Target, a bacterial putative pre-16S rRNA nuclease: MRRLGIDFGDKRIGIAISDPTGLIATGIAMIGKGETFEPDIREIKRLIKKYDGVAEIVVGMPKTLAGKTGPQAEKVMAFIEALKNEFKLNIVAWDERLTTAEAERGLIEAGLSREKRKRVIDQSAAAVILQSYLDRKRKP

Starting nanobody, numbered sequentially along its chain: QLQLVESGGGLVQAGGSLRLSCTASGSSIIMGWFRQGPGKEREFVAVINVFFGTTYYVDSVKGRFTISRDNAKNTLYLQMNSLKSEDTAVYYCAAAPIRNPFKFYWGKGTRVTVSS

Predicted structure:
């Protein structure tokens, strides 16, 4: 069964999907956020239908520097509750944060703006989150 | 781990063209080209997001170089047109793998020499 991965960012929502056997994650969409969750969930429903359904929805849960819950984590928790209200699926909060310090250092040295670095890295976040979940689920 | 093998370097006259290739042994989220000229630090040339194809280039190569990728062959390309002597460098393929995105892996490099 396919799994869906979600990166609920500040301005955009990243979406990834697995293959039918649940082994390999691929990024499939970047959604511009609406003022409410309804348009975002509508697009997610469309994507799930396009791929003939999913067994689980995995949502990345951000950490602060001290591991504390912050305003972004609160928004993610509210989004997860909205997903639970709309879907009869298992909704997994996956406590994983992406850092690509070596890759970002290379991009900084080359003079890419902070916005461009963030955009390139953020486009992959949902796939990395989902792949991490799939790999952990397969290992004892 | 992720292995990267570059090819396509060589000697070319100014104004000429070359295409570099890089084959990767595994899945990546970001791939790119960097170069190191004589007596210089390594600099960014171009990067591509594997899933969406979004590209960025250093200003000095815009309009002359094109980064692209063949997903089926897991191969990254750099088409270099209108080459200049300042493009002389060792060109490195680089990639961030999906399963270890905190580490950028590097190829051994391929030498490009542009004669005037």
């Amino acid at each position: 069964m396919r799994r869906l991965g979600i990166d609920f960012g500040d301005k955009r929502i990243g979406i990834a999907i697995s293959d039918p056997t649940g082994l390999i994650a691929t990024g499939i969409a970047m959604i511009g956020k609406g003022e409410t969750f309804e348009p975002d969930i509508r697009e997610i429903k469309r994507l799930i239908k396009k791929y003939d359904g999913v067994a689980e929805i995995v949502v990345g849960m951000p950490k602060t520097l001290a591991g504390k819950t912050g305003p972004q984590a609160e928004k993610v928790m509210a989004f997860i509750e909205a997903l639970k209200n709309e879907f009869k699926l298992n909704i997994v909060a996956w406590d994983e944060r992406l850092t690509t310090a070596e890759a970002e250092r290379g991009l900084i040295e080359a003079g890419l703006s902070r916005e461009k670095r963030k955009r390139v890295i953020d486009q992959s976040a949902a796939a990395v989150i989902l792949q991490s979940y799939l790999d952990r689920k397969r290992k004892p | 781990q992720l292995q990267l093998v570059e090819s396509g370097g060589g000697l070319v006259q100014a104004g000429g063209s070359l295409r570099l290739s890089c084959t990767a042994s595994g899945s990546s989220i970001i791939m790119g080209w960097f170069r190191q000229g004589p007596g210089k630090e390594r600099e960014f040339v171009a990067v591509i997001n594997v899933f969406f194809g979004t590209t960025y280039y250093v200003d000095s190569v815009k309009g002359r170089f094109t980064i692209s990728r063949d997903n089926a062959k897991n191969t990254l390309y750099l088409q270099m047109n209108s080459l200049k002597s300042e493009d002389t460098a060792v060109y490195y393929c680089a990639a961030a793998p999906i399963r270890n995105p905190f580490k950028f892996y590097w190829g051994k490099g391929t030498r490009v020499t542009v004669s005037s």

All structures and binding changes reported here are computed predictions, not laboratory measurements.

## Variant 1: F52P/R99Y

The starting nanobody is the first template. Its F52 lies against target G27 through M30 and Q123, while its R99 touches target Q131 and forms a salt bridge with D135. If F52P/R99Y goes ahead, the template is predicted to be the better binder by far. No reliable pose emerges. Losing the aromatic ring, the charge pair or both could be responsible.

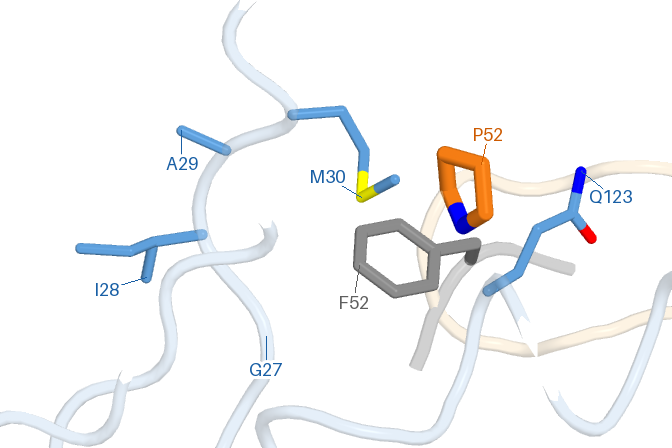
The F52P swap beside target G27 through M30 and Q123, with the old side chain gray, the new one orange and target residues blue. Dashes in these pictures mark polar contacts in a single prediction; only those that persist from model to model count as bonds in the text.

## Variant 2: N49S/F51Q

Binder N49 touches target Q123 and hydrogen bonds to S124, and binder F51 rests on target T26, G27, S124 and A127. Engineered into the template, N49S/F51Q greatly loosens predicted binding. The binder's placement becomes uncertain. Serine may be too short to replace asparagine, or glutamine too polar to replace the ring.

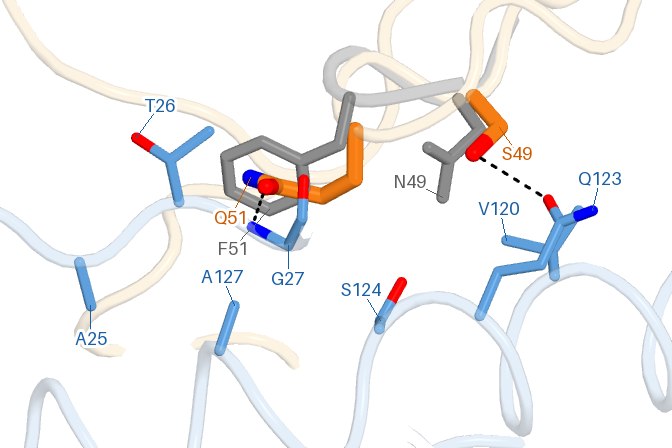
N49S and F51Q with target T26, G27, Q123, S124 and A127.

## Variant 3: I98L

Binder I98 sits against A127, V128 and Q131 on a target helix. The sequence containing I98L is modelled to bind far more loosely, so the template stays. There is no dependable pose to interpret. The swap only moves a methyl branch, which suggests sensitivity to shape, but the contacts do not explain so large an effect.

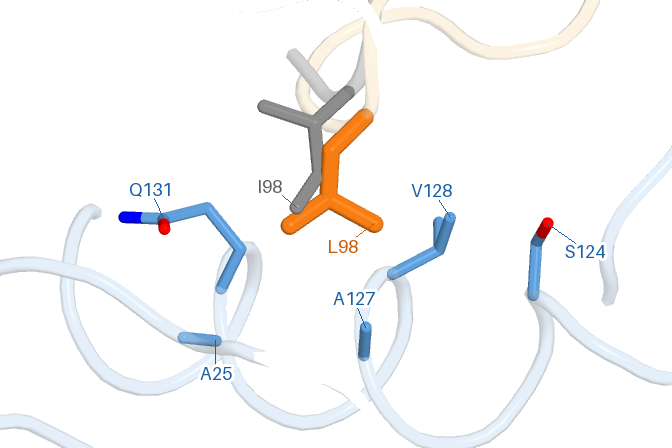
I98L, overlaid on the template's pose, near target A127, V128 and Q131.

## Variant 4: I30L/F104K

I30L/F104K changes binder I30, which touches target V120, and binder F104, which has no consistent target partner. The computed outcome for binding is a steep decline. The complex has no well-defined arrangement. Leucine may fit poorly against the target, or lysine may unsettle a binder loop that the phenylalanine supported.

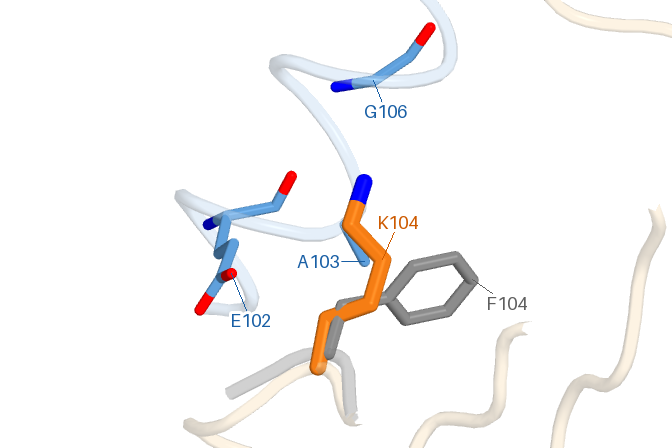
F104K, overlaid on the template's pose, near target E102, A103 and G106.

## Variant 5: F52I/F104L

F52I/F104L replaces two binder rings with aliphatic groups. F52 covers target G27 through M30 and Q123, whereas binder F104 makes no lasting contact. Predicted affinity is much lower than the template's. The binder cannot be placed with confidence. Isoleucine plausibly covers the target strand less well than a flat ring, although F104L may share the blame.

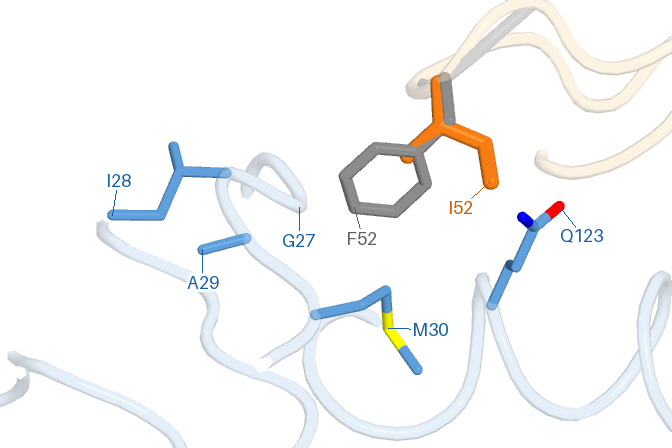
F52I, overlaid on the template's pose, beside target G27 through M30 and Q123.

## Variant 6: N49T/F102K

Binder N49 contacts target Q123 and S124, and binder F102 only grazes target E102. Compared with the template, the predicted binding outcome for N49T/F102K is a gain, and both swaps are carried forward.

Binder T49 now touches target V120 and hydrogen bonds to Q123 instead of S124. Binder K102 skims target E102, R105 and G106, and binder R99 is no longer close to the like charge of target R138. Threonine offers both a methyl for packing and a hydroxyl for bonding, while lysine may complement the nearby glutamate. Either could account for the gain.

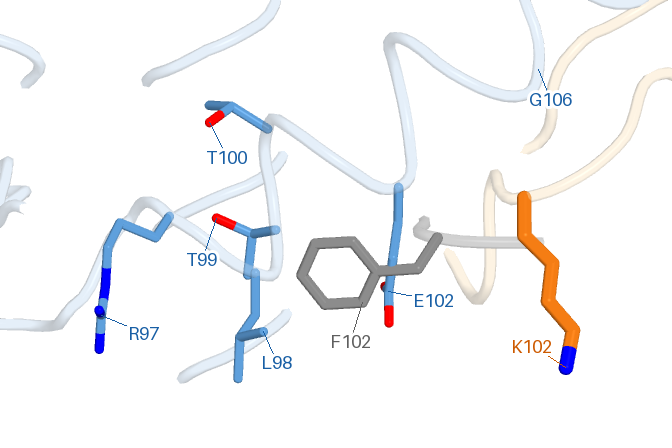
Binder F102K near target T99, T100, E102 and G106.

## Variant 7: I98L

In the template carrying N49T/F102K, binder I98 still meets target A127, V128 and Q131. With I98L in place, the template is expected to be outperformed, and this variant succeeds it. Binder L98 keeps target A127 and Q131 but adds no partner, so the contacts leave the gain unexplained. The same swap was strongly unfavorable in variant 3, suggesting that its effect depends on the surrounding binder sequence.

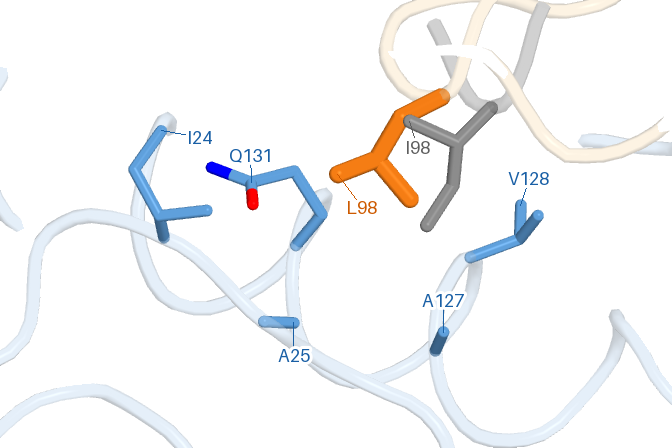
I98L with target I24, A25, A127, V128 and Q131.

## Variant 8: S28A/I30V

Binder S28 has no regular target contact, and binder I30 leans on target V120. Built into the template, S28A/I30V roughly preserves predicted binding and is not retained. Binder A28 also lacks a partner, V30 still reaches target V120, and binder L98 picks up target V128. The smaller branched side chain appears sufficient at position 30.

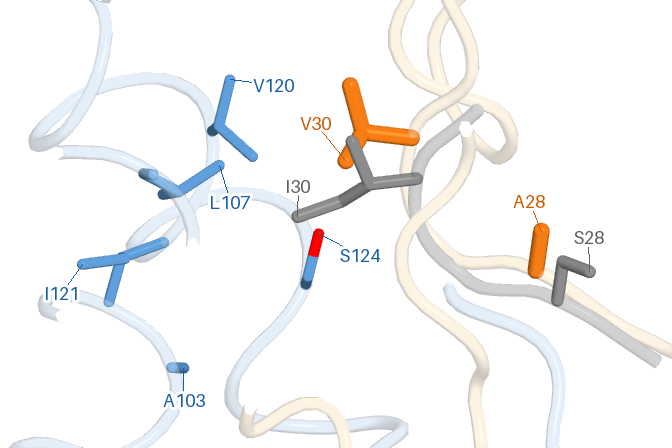
S28A and I30V with target A103, L107, V120, I121 and S124.

## Variant 9: F51I

Binder F51 lies across target T26, G27 and A127. The sequence containing F51I is predicted to bind much more loosely than the template. Of those partners, I51 retains only target G27, and a contact gained between binder L98 and target V128 does not compensate. A branched aliphatic group probably cannot span the strand as a flat ring does.

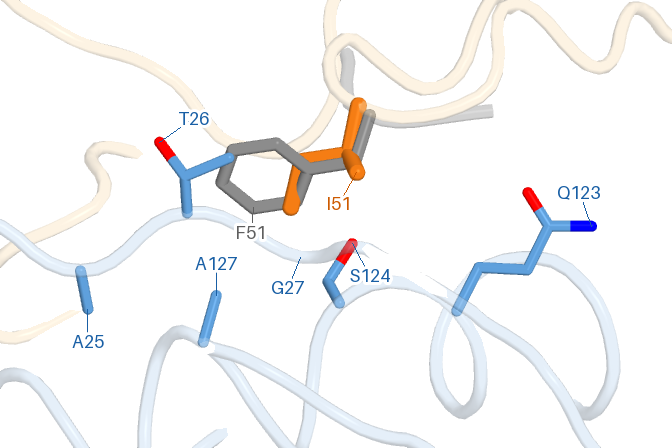
F51I beside target A25, T26, G27 and A127.

## Variant 10: F51H

F51H alters the same binder ring, which contacts target T26, G27 and A127. The modelled outcome for binding is essentially no change, and the template keeps F51. Histidine loses target A127 but holds T26 and G27 and hydrogen bonds to the G27 backbone. Binder K102 also settles against target E102. Together with F51I, this suggests that a planar ring matters more here than hydrophobicity alone.

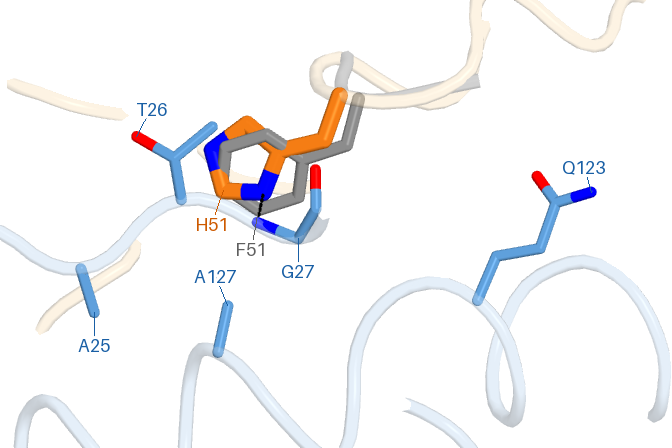
F51H beside target A25, T26, G27 and A127.

## Variant 11: R99T

In the current template, binder R99 touches target Q131, forms a salt bridge with D135 and hydrogen bonds to the L23 backbone, while again lying near positively charged target R138. For R99T, computed affinity is lower than the template's. Threonine only brushes target Q131 and D135. Binder V47, L98 and K102 gain contacts with target L112, V128 and E102, respectively, but these apparently cannot replace arginine's reach and charge.

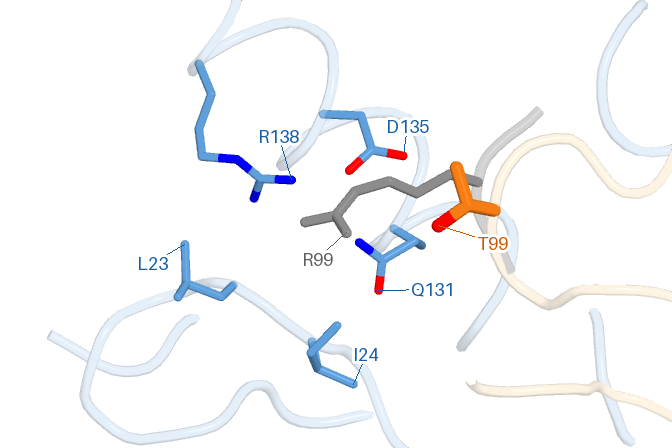
R99T with target L23, Q131, D135 and R138.

## Variant 12: I29L/F52E

Binder I29 rests on target S124 and V128, and binder F52 on target G27 through M30 and Q123. If I29L/F52E is introduced, the template is expected to remain much the stronger binder. No credible pose results. A carboxylate probably suits this largely nonpolar strand poorly, though the effect of I29L cannot be separated.

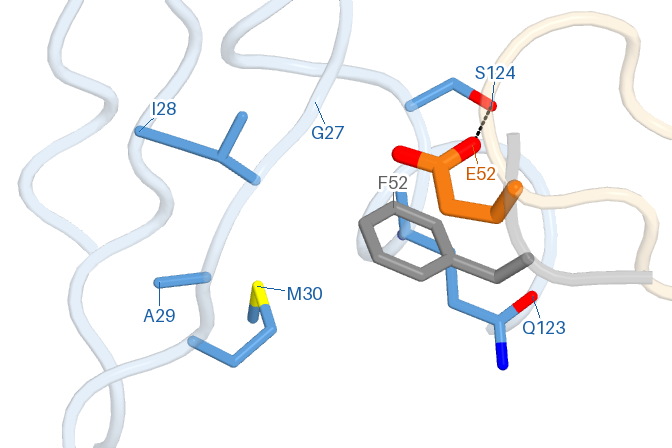
F52E beside target G27 through M30, Q123 and S124.

## Variant 13: A96M/P101S

Binder A96 scarcely reaches target A103, and binder P101 contacts target T100 and V128. Engineered into the template, A96M/P101S leaves predicted binding about the same and is not adopted.

Binder M96 extends across target A103, G106 and L107, while binder S101 trades the proline's packing for a backbone hydrogen bond with target A103. Binder T49, L98 and K102 gain packing contacts, and binder Y56 loses target V120. A benefit from methionine may be offset by the loss of proline, but both swaps could also be neutral.

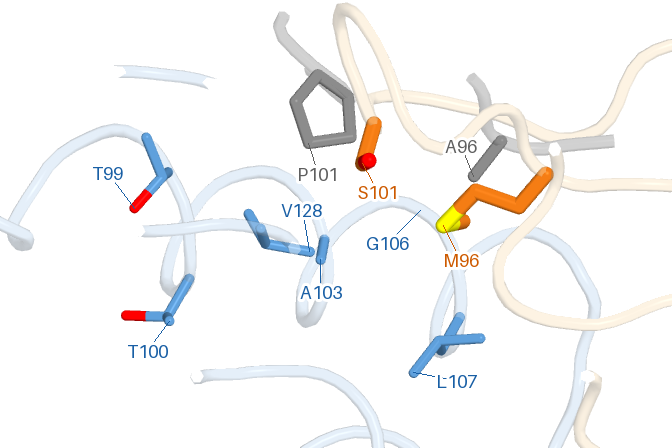
A96M and P101S with target T100, A103, G106, L107 and V128.

## Variant 14: T49W/K102T

Binder T49 touches target V120 and hydrogen bonds to Q123, while binder K102 lightly contacts target T99 and E102. The sequence containing T49W/K102T is computed to bind far more weakly. Its position on the target is unresolved. Tryptophan is probably too bulky for the space threonine fills, and removing the lysine's charge may contribute.

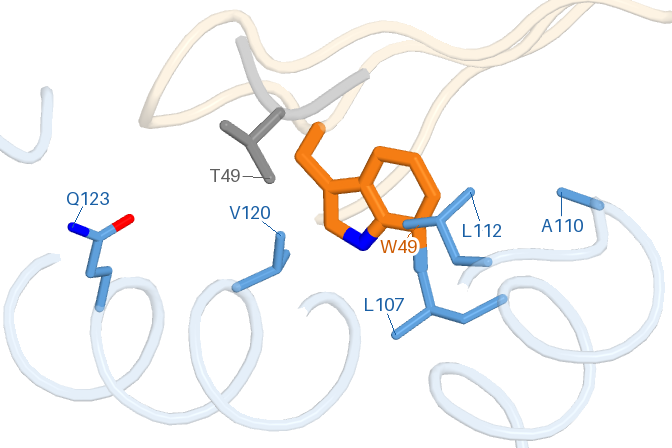
T49W with target L107, A110, L112, V120 and Q123.

## Variant 15: P101G

P101G removes the binder proline that sits against target T100 and V128. The predicted outcome for binding is a sharp decline. No trustworthy pose remains. Glycine offers no side chain for packing and frees a backbone that proline restrains, so the loop may lose its binding shape.

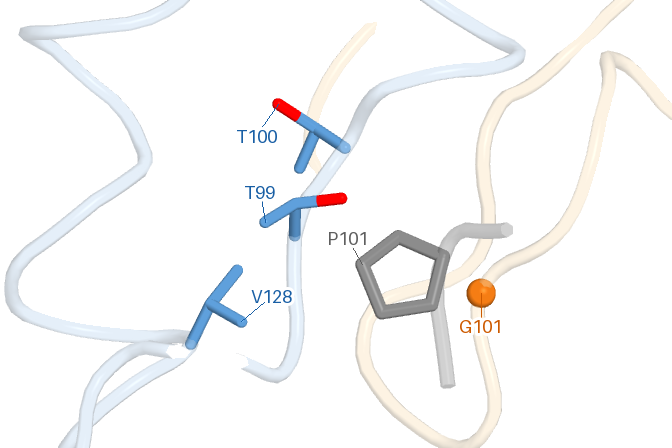
P101G, overlaid on the template's pose, near target T99, T100 and V128.

## Variant 16: Y56K

Binder Y56 lies against target L112, K116 and V120. For Y56K, modelled affinity is far below the template's. Lysine keeps only the contact with target K116, although binder L98 gains target V128. The likely costs are lost nonpolar packing and a positive charge placed near target K116 and R119.

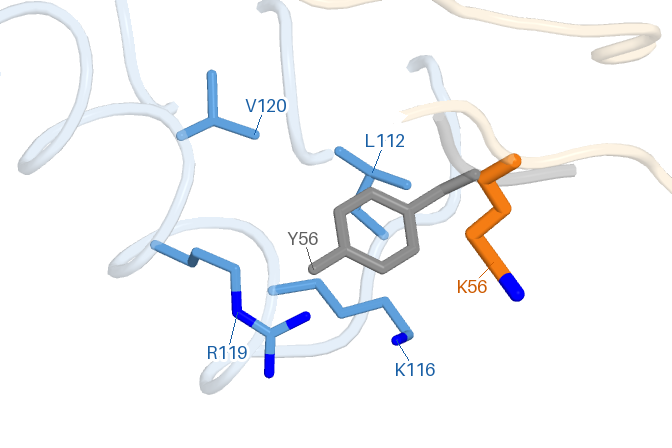
Y56K with target L112, K116, R119 and V120.

## Variant 17: I30V/A96M

Binder I30 touches target V120, and binder A96 makes only marginal contact with target A103. Against the template, the predicted binding outcome for I30V/A96M is a gain, and both swaps are kept.

Binder V30 holds target V120, while binder M96 covers target A103, G106 and L107. Binder F44 shifts from target L112 to K116, binder T49 and L98 add packing with target Q123 and V128, and binder Y56 releases target V120. Methionine's wider coverage of the helix is a plausible contributor, perhaps accommodated by the smaller valine. Each swap previously appeared in a neutral pair, however, and neither is tested alone.

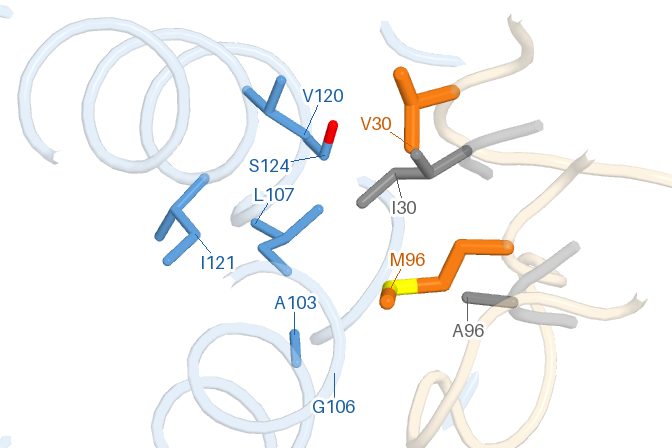
I30V and A96M with target A103, G106, L107 and V120.

## Final design

The best design overall is variant 17, which carries I30V/N49T/A96M/I98L/F102K. It has a confidently modelled interface and is predicted to bind far better than the starting nanobody.

Final sequence: QLQLVESGGGLVQAGGSLRLSCTASGSSIVMGWFRQGPGKEREFVAVITVFFGTTYYVDSVKGRFTISRDNAKNTLYLQMNSLKSEDTAVYYCAAMPLRNPKKFYWGKGTRVTVSS

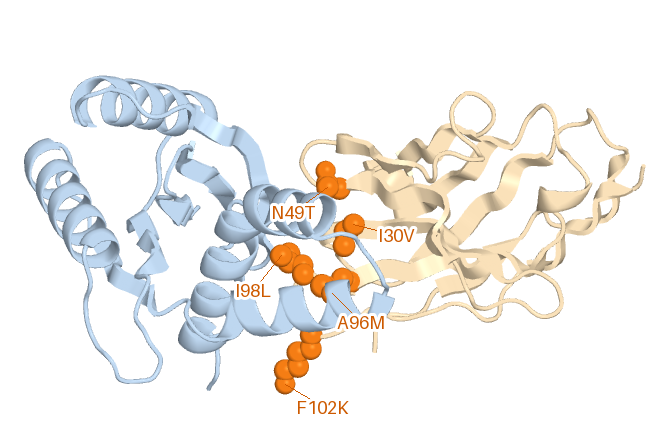
The whole final complex, with the target pale blue, the binder pale orange and side chains that differ from the start as orange spheres.

## What the target wants from a binder

The predictions favor flat rings against the target strand from T26 to M30. Binder position 51 accepts phenylalanine or histidine but not isoleucine. Every variant replacing binder F52 fares much worse, although each includes a second swap.

Along the target helix from K116 to D135, they favor tyrosine at binder position 56, a small hydrogen-bonding residue such as threonine at 49, and arginine at 99 to reach target D135. Binder I29, V30 and L98 supply nonpolar packing, with leucine preferred at 98 only once N49T/F102K is present. Against target E102 through L107, the favored combination includes a long nonpolar methionine at binder position 96, proline at 101, lysine at 102 and phenylalanine at 104.

Single swaps argue against lysine at binder position 56, threonine at 99 and glycine at 101. Paired swaps argue more tentatively against a bulky residue at 49, a negative charge at 52 and removal of the ring at 104.